# Shaping an antibody against a bacterial prolyl isomerase

Our target is a bacterial peptidyl-prolyl cis-trans isomerase: MSIRITAVAGALLALTFSLGHAETTKTAEAKAEAKSEAKAAKAETKETKMNKTPGGTQTEDIVVGTGAEAVAGKNCTVHYTGTLTNGRKFDSSKDRNEPFTVANLGNAPVIKGWNEGIVGMKVGGKRKLTIPADQGYGKRGFPPVIPPDSVLIFEVELLDVK

Our starting binder is an antibody Fv: VH: EVKLVESGPELKKPGETVKISCKASGFKSNNFQMNWVKQAPGKGLKWMGWIFGATGATTYADDFKGRFAFSLETSASTAYLQINNLKNEDTATYFCARLDLGLVGLQYWGQGTTLTVSS VL: DIVMTQAPATLSVTPGDRVSLSCRASQSIDDELYWYQQKSHESPRLLLKYASQRSSGIPSRFSGSGSGSDFTLTINSVEPEDVGMYYCQNLDTARSTFGGGTKLEIK

Co-folded model of the target and the binder:
């Protein structure tokens, strides 16, 4: 379920919080005006902002893309930044100005959380992946940069799908 | 497009030193472990350890603590395995095998360097 | 350290046979088991990741099963090109251990 991020230039950013959860509450707020009911229909907001893959990776679209969709079997070119839960960056393709291609999404030779978490992105989009340890590097980590049992946080920008 | 190319065969005598190279091309990041794997003639694969591209950090398997040293060219495009005070038992093929951060499994292997230590 | 034990040491088979290669870890490694094929005079090639997932380009006749400490590589219908050594590996990015290997040969 995708969510829309709505930003208003100039008039109101009130929210730029569009619909995801920074951007998710729009509908509820419109209705809440009259009755202060929650963003109940926001199924649109909460559900579409946050999702969980079969292996437990959480996904949150920061920007929903408008281009081609990343589906299983496709080659997906991304920029990414990976951090630990304490905020420490351990890798970023942007620091090298060199995009990375996930070849054969779903069965690519990457960690499980990427194979599951990138599916459904559209080109131009940016998605946050919160990857539990067993969808990342598990109890072993990736010495010297990723400790054992680390939850990994990635921001992934989808640049191309072929 | 990516590949690992190791240096050519070596013929050495006991007590000498050898330095085997593994040149990487087509890779995008220095966040990798370059693994070294020994295979004595007719024997199985034995993991020797790794060196991390971005920092030069090393880990050695217990049987390879001592006479064996991993190092990197400054650019990290070439990794080296040095074996000091060579012994007949060092006769083997030595593979480099690369594991990049974000990837899983040893997918990239050099072609192997045959070292013969005799006489 | 974890010890990986493979059996049998050698399998002599006829093309078309279904064969199974055993790999046992000395302690639980969940699904962190990788299978490699090494043909004569070649570098190893990754066959299976996470015990059961075929690497890119690996024929569907190769399959894997197991979790914890007992793992099996199955070749559903052996072809002559499958001759070679098969190694299991516990890929621990801090340390790694290969099994002793199983030689597959054609009668």
């Amino acid at each position: 379920m995708s969510i829309r991020i709505t930003a208003v230039a100039g008039a109101l950013l009130a929210l730029t919080f569009s619909l995801g959860h920074a951007e998710t509450t729009k509908t509820a707020e419109a209705k809440a005006e009259a009755k202060s009911e929650a963003k109940a229909a926001k199924a649109e907001t909460k559900e579409t902002k946050m999702n969980k893959t079969p292996g437990g990776t959480q996904t949150e679209d920061i920007v929903v893309g408008t281009g081609a969709e990343a589906v299983a079997g496709k080659n997906c070119t991304v920029h990414y930044t990976g951090t630990l839960t304490n905020g420490r960056k351990f890798d970023s393709s942007k620091d090298r100005n060199e995009p990375f291609t996930v070849a054969n999404l779903g069965n690519a030779p990457v960690i499980k959380g990427w194979n599951e978490g990138i599916v459904g992105m559209k080109v131009g989009g940016k998605r946050k992946l919160t990857i539990p340890a067993d969808q990342g590097y598990g109890k072993r980590g990736f010495p010297p940069v990723i400790p054992p049992d680390s939850v990994l946080i990635f921001e992934v920008e989808l640049l191309d799908v072929k | 497009e990516v590949k690992l190319v190791e240096s050519g065969p070596e013929l050495k005598k006991p007590g000498e030193t050898v330095k085997i190279s593994c040149k990487a091309s087509g890779f995008k990041s220095n966040n990798f472990q370059m693994n070294w794997v020994k295979q004595a003639p007719g024997k199985g694969l034995k993991w020797m350890g790794w060196i991390f591209g971005a920092t030069g950090a090393t880990t050695y398997a217990d049987d390879f603590k001592g006479r064996f040293a991993f190092s990197l060219e400054t650019s990290a495009s070439t990794a080296y395995l040095q074996i000091n005070n060579l012994k007949n038992e060092d006769t083997a093929t030595y593979f480099c095998a690369r594991l990049d951060l974000g990837l899983v499994g040893l997918q990239y292997w050099g072609q192997g360097t045959t070292l013969t230590v005799s006489s | 350290d974890i010890v990986m034990t493979q059996a049998p040491a050698t399998l002599s088979v006829t093309p078309g046979d279904r064969v199974s290669l055993s790999c046992r870890a000395s302690q639980s490694i969940d699904d962190e088991l990788y299978w490699y094929q090494q043909k004569s005079h070649e570098s190893p090639r990754l066959l299976l990741k996470y015990a059961s997932q075929r690497s890119s380009g690996i024929p569907s006749r190769f399959s894997g099963s197991g979790s914890g400490s007992d793992f099996t590589l199955t070749i559903n219908s052996v072809e002559p090109e499958d001759v070679g050594m098969y190694y299991c590996q516990n890929l621990d990015t801090a340390r790694s251990t290969f099994g002793g290997g199983t030689k597959l040969e054609i009668k």

The site combines an aromatic, hydrophobic patch, including target F90, Y137, F142 and V145, with charged residues such as D91, R96, K112 and R140. The heavy chain meets the patch, largely through CDR-H3, while the light chain engages target K112 and R140. Numbering is sequential along each chain.

Every structure and binding change here is a computational prediction, not an observation. We build each design on the best so far, which I call the template.

## CDR-H3 and its neighbours

We begin with heavy-chain L to W at position 101 and L to R at position 103. With these mutations, the template is predicted to be by far the better binder. Heavy-chain L101 originally nestles against target F90, D91, Y137, F142, V145 and I146, and heavy-chain L103 against P109 and V110. The mutant cannot be placed reliably. Extra bulk or a charge may suit this largely nonpolar surface poorly, but we cannot separate them.

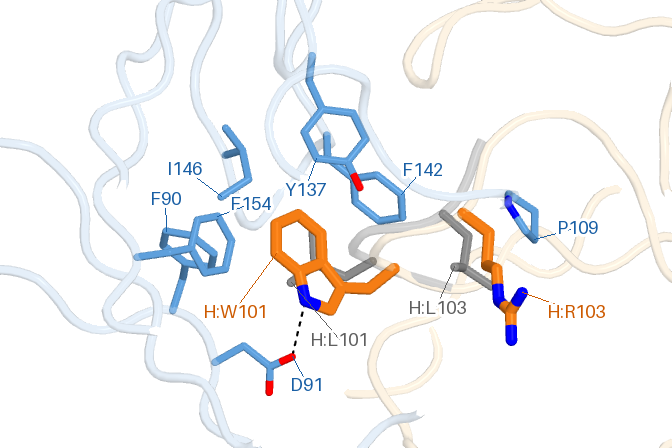
Heavy-chain L to W at position 101 and L to R at position 103, old side chains gray and new orange, with target F90, P109 and F142 in blue. Dashes in these pictures mark polar contacts in a single prediction; the discussion ignores those that don't recur across predictions.

When we apply light-chain Y to F at position 50, predicted binding stays about the same. Either ring lies against target K112, so the hydroxyl appears dispensable. We keep the template.

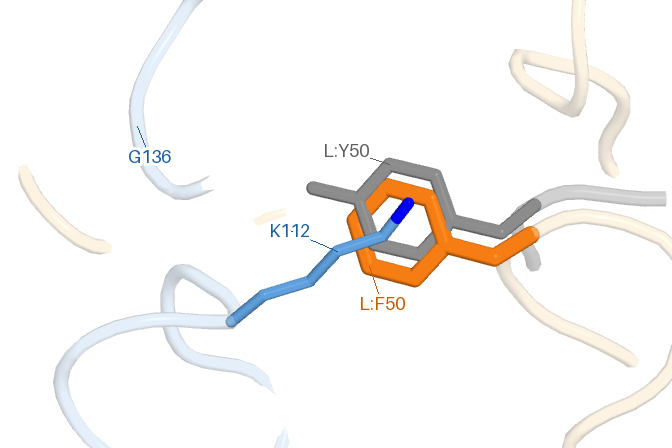
Light-chain Y to F at position 50, with target K112 and G136.

Introducing heavy-chain F to M at position 52 and L to A at position 101 severely impairs modelled binding. Heavy-chain F52 had covered target F142, P144 and V145, sharing the patch with heavy-chain L101. No dependable pose emerges, plausibly because the pair gives up too much hydrophobic surface.

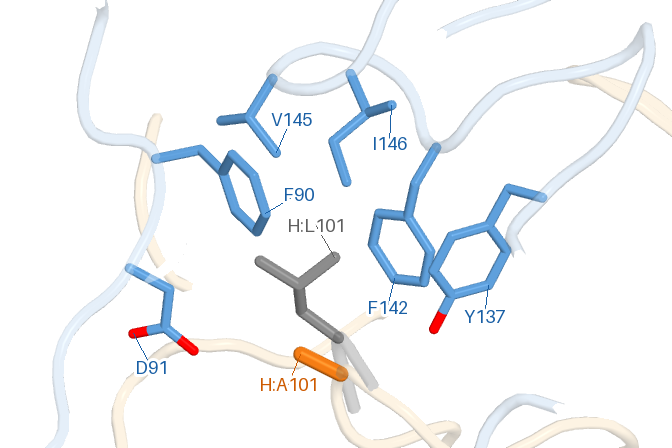
Heavy-chain L to A at position 101, laid onto the template's pose, with target F90, Y137 and F142.

## Around the target's charged residues

Next we compare light-chain D to P at position 31, plus T to S at position 93, with the template. Computed binding is worse. Proline cannot keep the aspartate's salt bridge to target K112, and serine only grazes target R140, where threonine had rested. Either loss could matter.

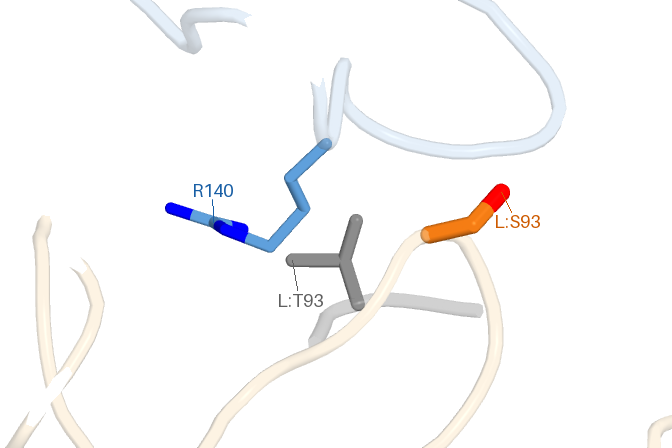
Light-chain T to S at position 93, with target R140 and the template laid onto the new pose.

If we make heavy-chain N to L at position 31 and light-chain L to N at position 91, the design is predicted to outperform the template. The new leucine trades a hydrogen bond to target D91 for packing, while the new asparagine lets go of target R140. Elsewhere, heavy-chain L103 gains target F100 and light-chain K49 gains contacts with N107 and P109, although heavy-chain K28 and L101 lose some of theirs. These exchanges offer no single explanation. Both mutations enter the template.

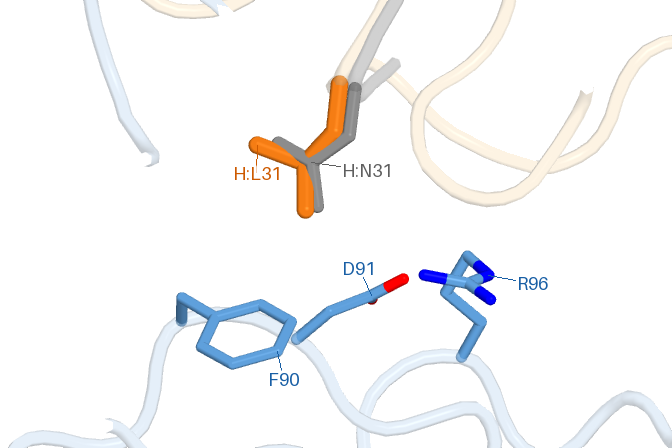
Heavy-chain N to L at position 31, with target F90, D91 and R96.

## The heavy chain along the target's loops

When we apply heavy-chain Q to F at position 33 and L to I at position 101, binding is expected to weaken sharply. The glutamine had touched target F142 and hydrogen-bonded to the P143 backbone, a bond phenylalanine cannot make. Isoleucine branches nearer the backbone than leucine and may fit the aromatic patch differently. Without a trustworthy pose, both explanations remain guesses.

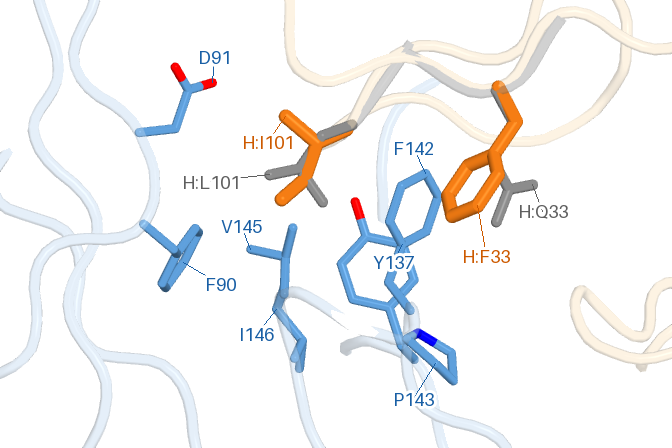
Heavy-chain Q to F at position 33 and L to I at position 101, with target F90, F142 and P143.

On its own, heavy-chain V to L at position 104 impairs predicted binding. Valine fits against target P109, V110 and I111, with a backbone hydrogen bond to P109. Leucine merely brushes V110. The binder shifts, and heavy-chain G102 and L103 lose backbone hydrogen bonds to target I111 and Y137, respectively. I infer that the longer side chain pushes the loop out of alignment.

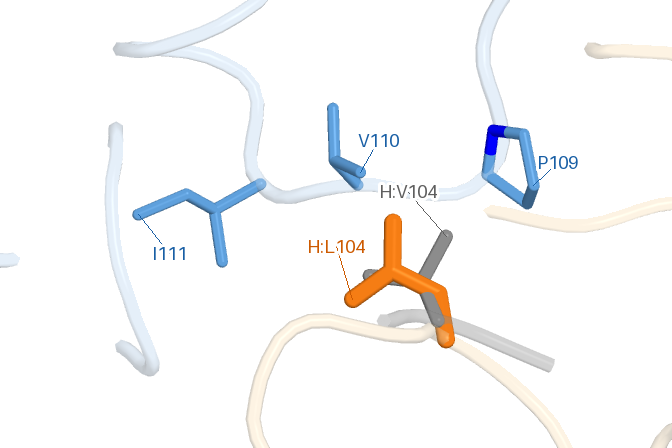
Heavy-chain V to L at position 104, with target P109, V110 and I111.

## The light-chain loops

Now we weigh light-chain Y to W at position 50, plus T to V at position 93. Modelled binding is far worse. Tryptophan keeps target K112 and adds I111. In this template, the threonine lies against target Y137 and F142 and hydrogen-bonds to the G141 backbone; valine, lacking the hydroxyl, sits against R140 instead. Light-chain D92 also loses its salt bridge to R140. Those polar losses may contribute, though we cannot clear the tryptophan.

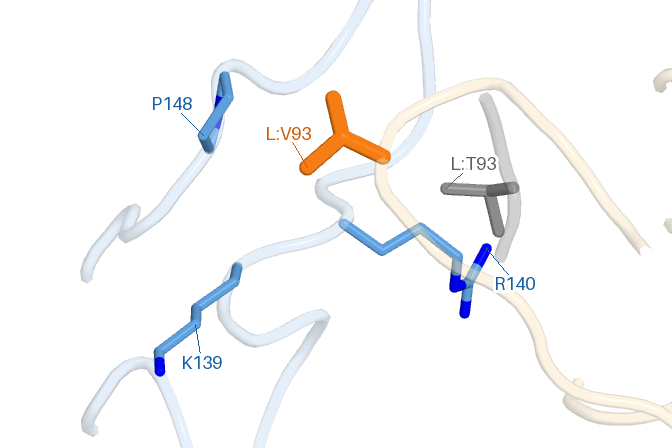
Light-chain T to V at position 93, with target K139, R140 and P148 and the template laid onto the new pose.

If we make light-chain S to L at position 55, the design is predicted to bind better than the template. Neither residue holds a steady contact with the target, so the effect looks indirect. Nearby, light-chain S56 gains a hydrogen bond to target N104, and light-chain K49 moves one from the backbone of target N107 to that of A108. We carry this mutation forward.

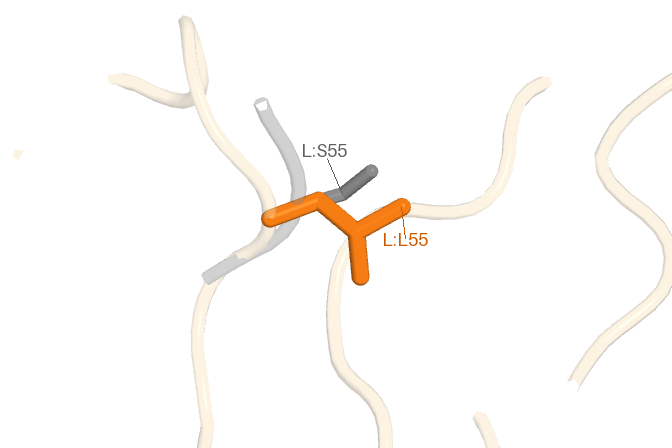
Light-chain S to L at position 55, with no target residue close enough to draw.

## The aromatic pocket and its surroundings

When we apply heavy-chain D to P at position 100 and G to L at position 102, binding is expected to strengthen. Position 100 hardly meets the target before or after. The leucine, however, reaches target Y80, W114 and F154 while preserving glycine's backbone hydrogen bonds to I111 and Y137. It plausibly fills an empty aromatic pocket, and proline may stiffen the loop, but the credit belongs to the pair. Both join the template.

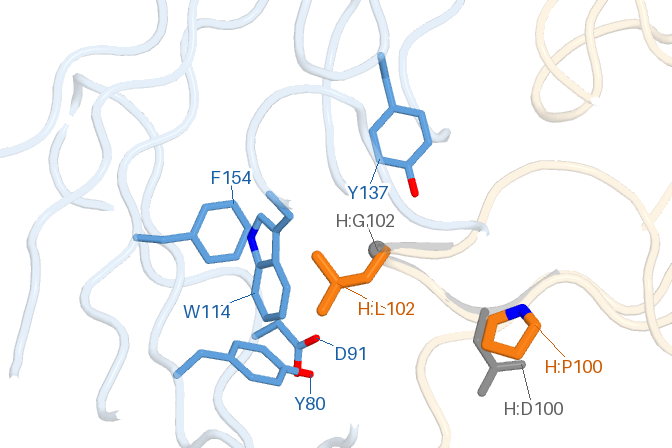
Heavy-chain D to P at position 100 and G to L at position 102, with target Y80, W114 and F154.

Introducing heavy-chain L to A at position 99 and L to R at position 101 greatly impairs computed binding. Both leucines had leaned on target F142, and neither replacement does. In a shifted pose, arginine hydrogen-bonds to target Y80 and forms a salt bridge with D91, but also approaches the positive R96. Apparently, a new salt bridge need not repay lost packing and nearby repulsion.

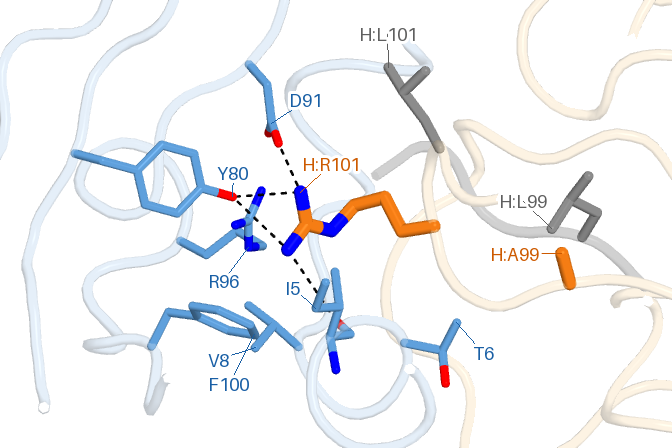
Heavy-chain L to A at position 99 and L to R at position 101, with target Y80, D91 and R96 and the template laid onto the new pose.

We then set heavy-chain S to A at position 29, plus L to F at position 102, against the template. Predicted binding is worse. Alanine still touches target R96 but loses serine's hydrogen bond. Phenylalanine keeps the backbone bonds and gains target F90 and D91, yet gives up W114. The missing hydroxyl or a poorer pocket fit could be responsible.

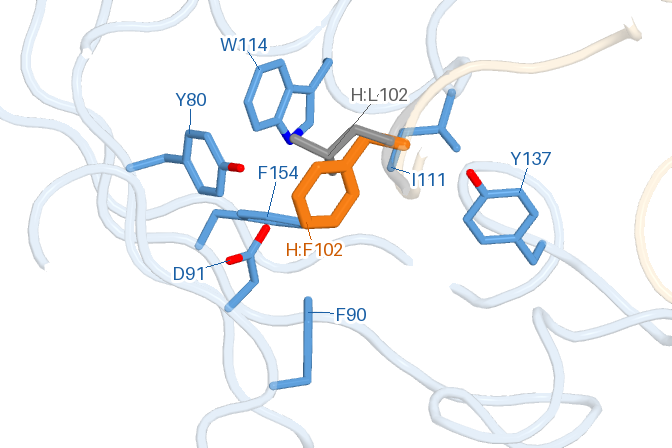
Heavy-chain L to F at position 102, with target Y80, F90, W114 and F154.

If we make light-chain E to M at position 32 and K to L at position 49, the design is predicted to roughly match the template. Packing on target R140 and P109 survives, but the R140 salt bridge and lysine's hydrogen bonds to N107 and A108 disappear. Light-chain Q53 picks up bonds to those last two residues, perhaps compensating. The template stays.

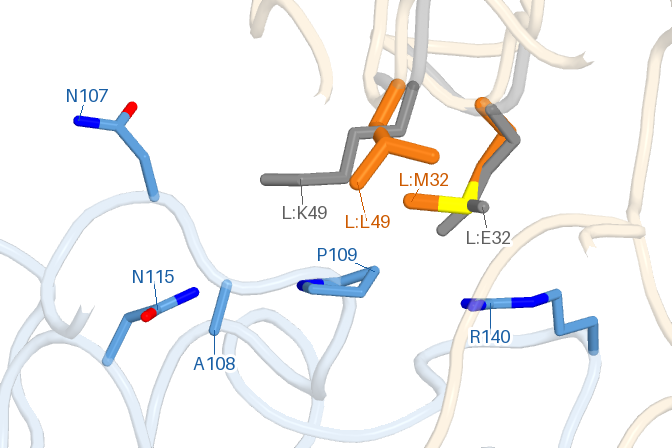
Light-chain E to M at position 32 and K to L at position 49, with target N107, A108, P109 and R140.

When we apply heavy-chain L to P at position 101, binding is expected to weaken. Leucine's packing against target F90, D91, F142 and V145 gives way to glancing contacts, and heavy-chain F52 loses F142 too. Because this mutation comes alone, it is our cleanest evidence that the leucine matters, probably by reaching across the patch.

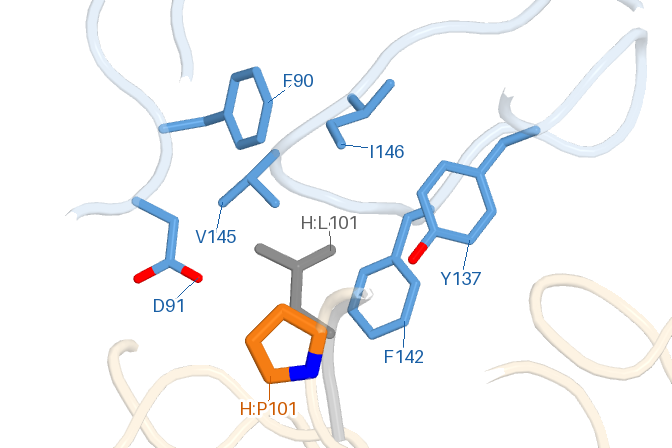
Heavy-chain L to P at position 101, with target F90, D91, F142 and V145.

## The whole interface

Our best design overall is this: VH: EVKLVESGPELKKPGETVKISCKASGFKSNLFQMNWVKQAPGKGLKWMGWIFGATGATTYADDFKGRFAFSLETSASTAYLQINNLKNEDTATYFCARLPLLLVGLQYWGQGTTLTVSS VL: DIVMTQAPATLSVTPGDRVSLSCRASQSIDDELYWYQQKSHESPRLLLKYASQRLSGIPSRFSGSGSGSDFTLTINSVEPEDVGMYYCQNNDTARSTFGGGTKLEIK

It carries heavy-chain L31, P100 and L102 with light-chain L55 and N91, and is predicted to bind far better than the start, with a confidently modelled interface.

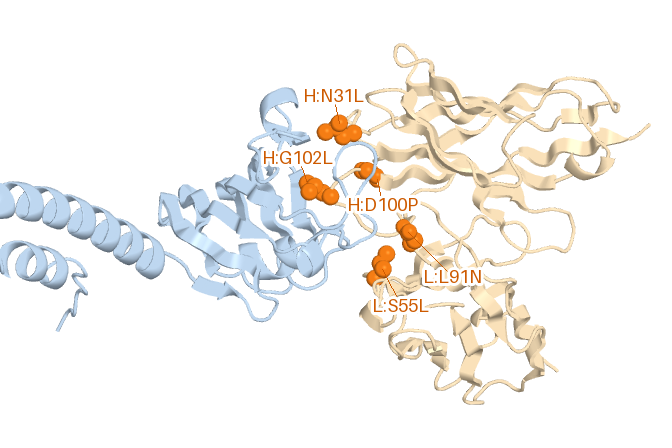
The final complex, with the target pale blue, the binder pale orange and the changed side chains as orange spheres.

So what does this target want? The predictions favor a hydrophobic CDR-H3 with closely fitted side chains: heavy-chain L101 on the patch, L102 in the aromatic pocket, introduced alongside P100, and compact V104, with backbone hydrogen bonds to target P109, I111 and Y137 intact. Heavy-chain Q33, F52 and L99 surround target F142, though none is tested alone.

Around that core, they favor keeping acidic light-chain partners for target K112 and R140, and hydroxyls at heavy-chain S29 and light-chain T93, again on evidence from paired mutations. There is some latitude at light-chain positions 32 and 49, and for phenylalanine at 50. What they discourage is lengthening heavy-chain 104 or replacing heavy-chain L101: every design doing either is predicted to bind less well.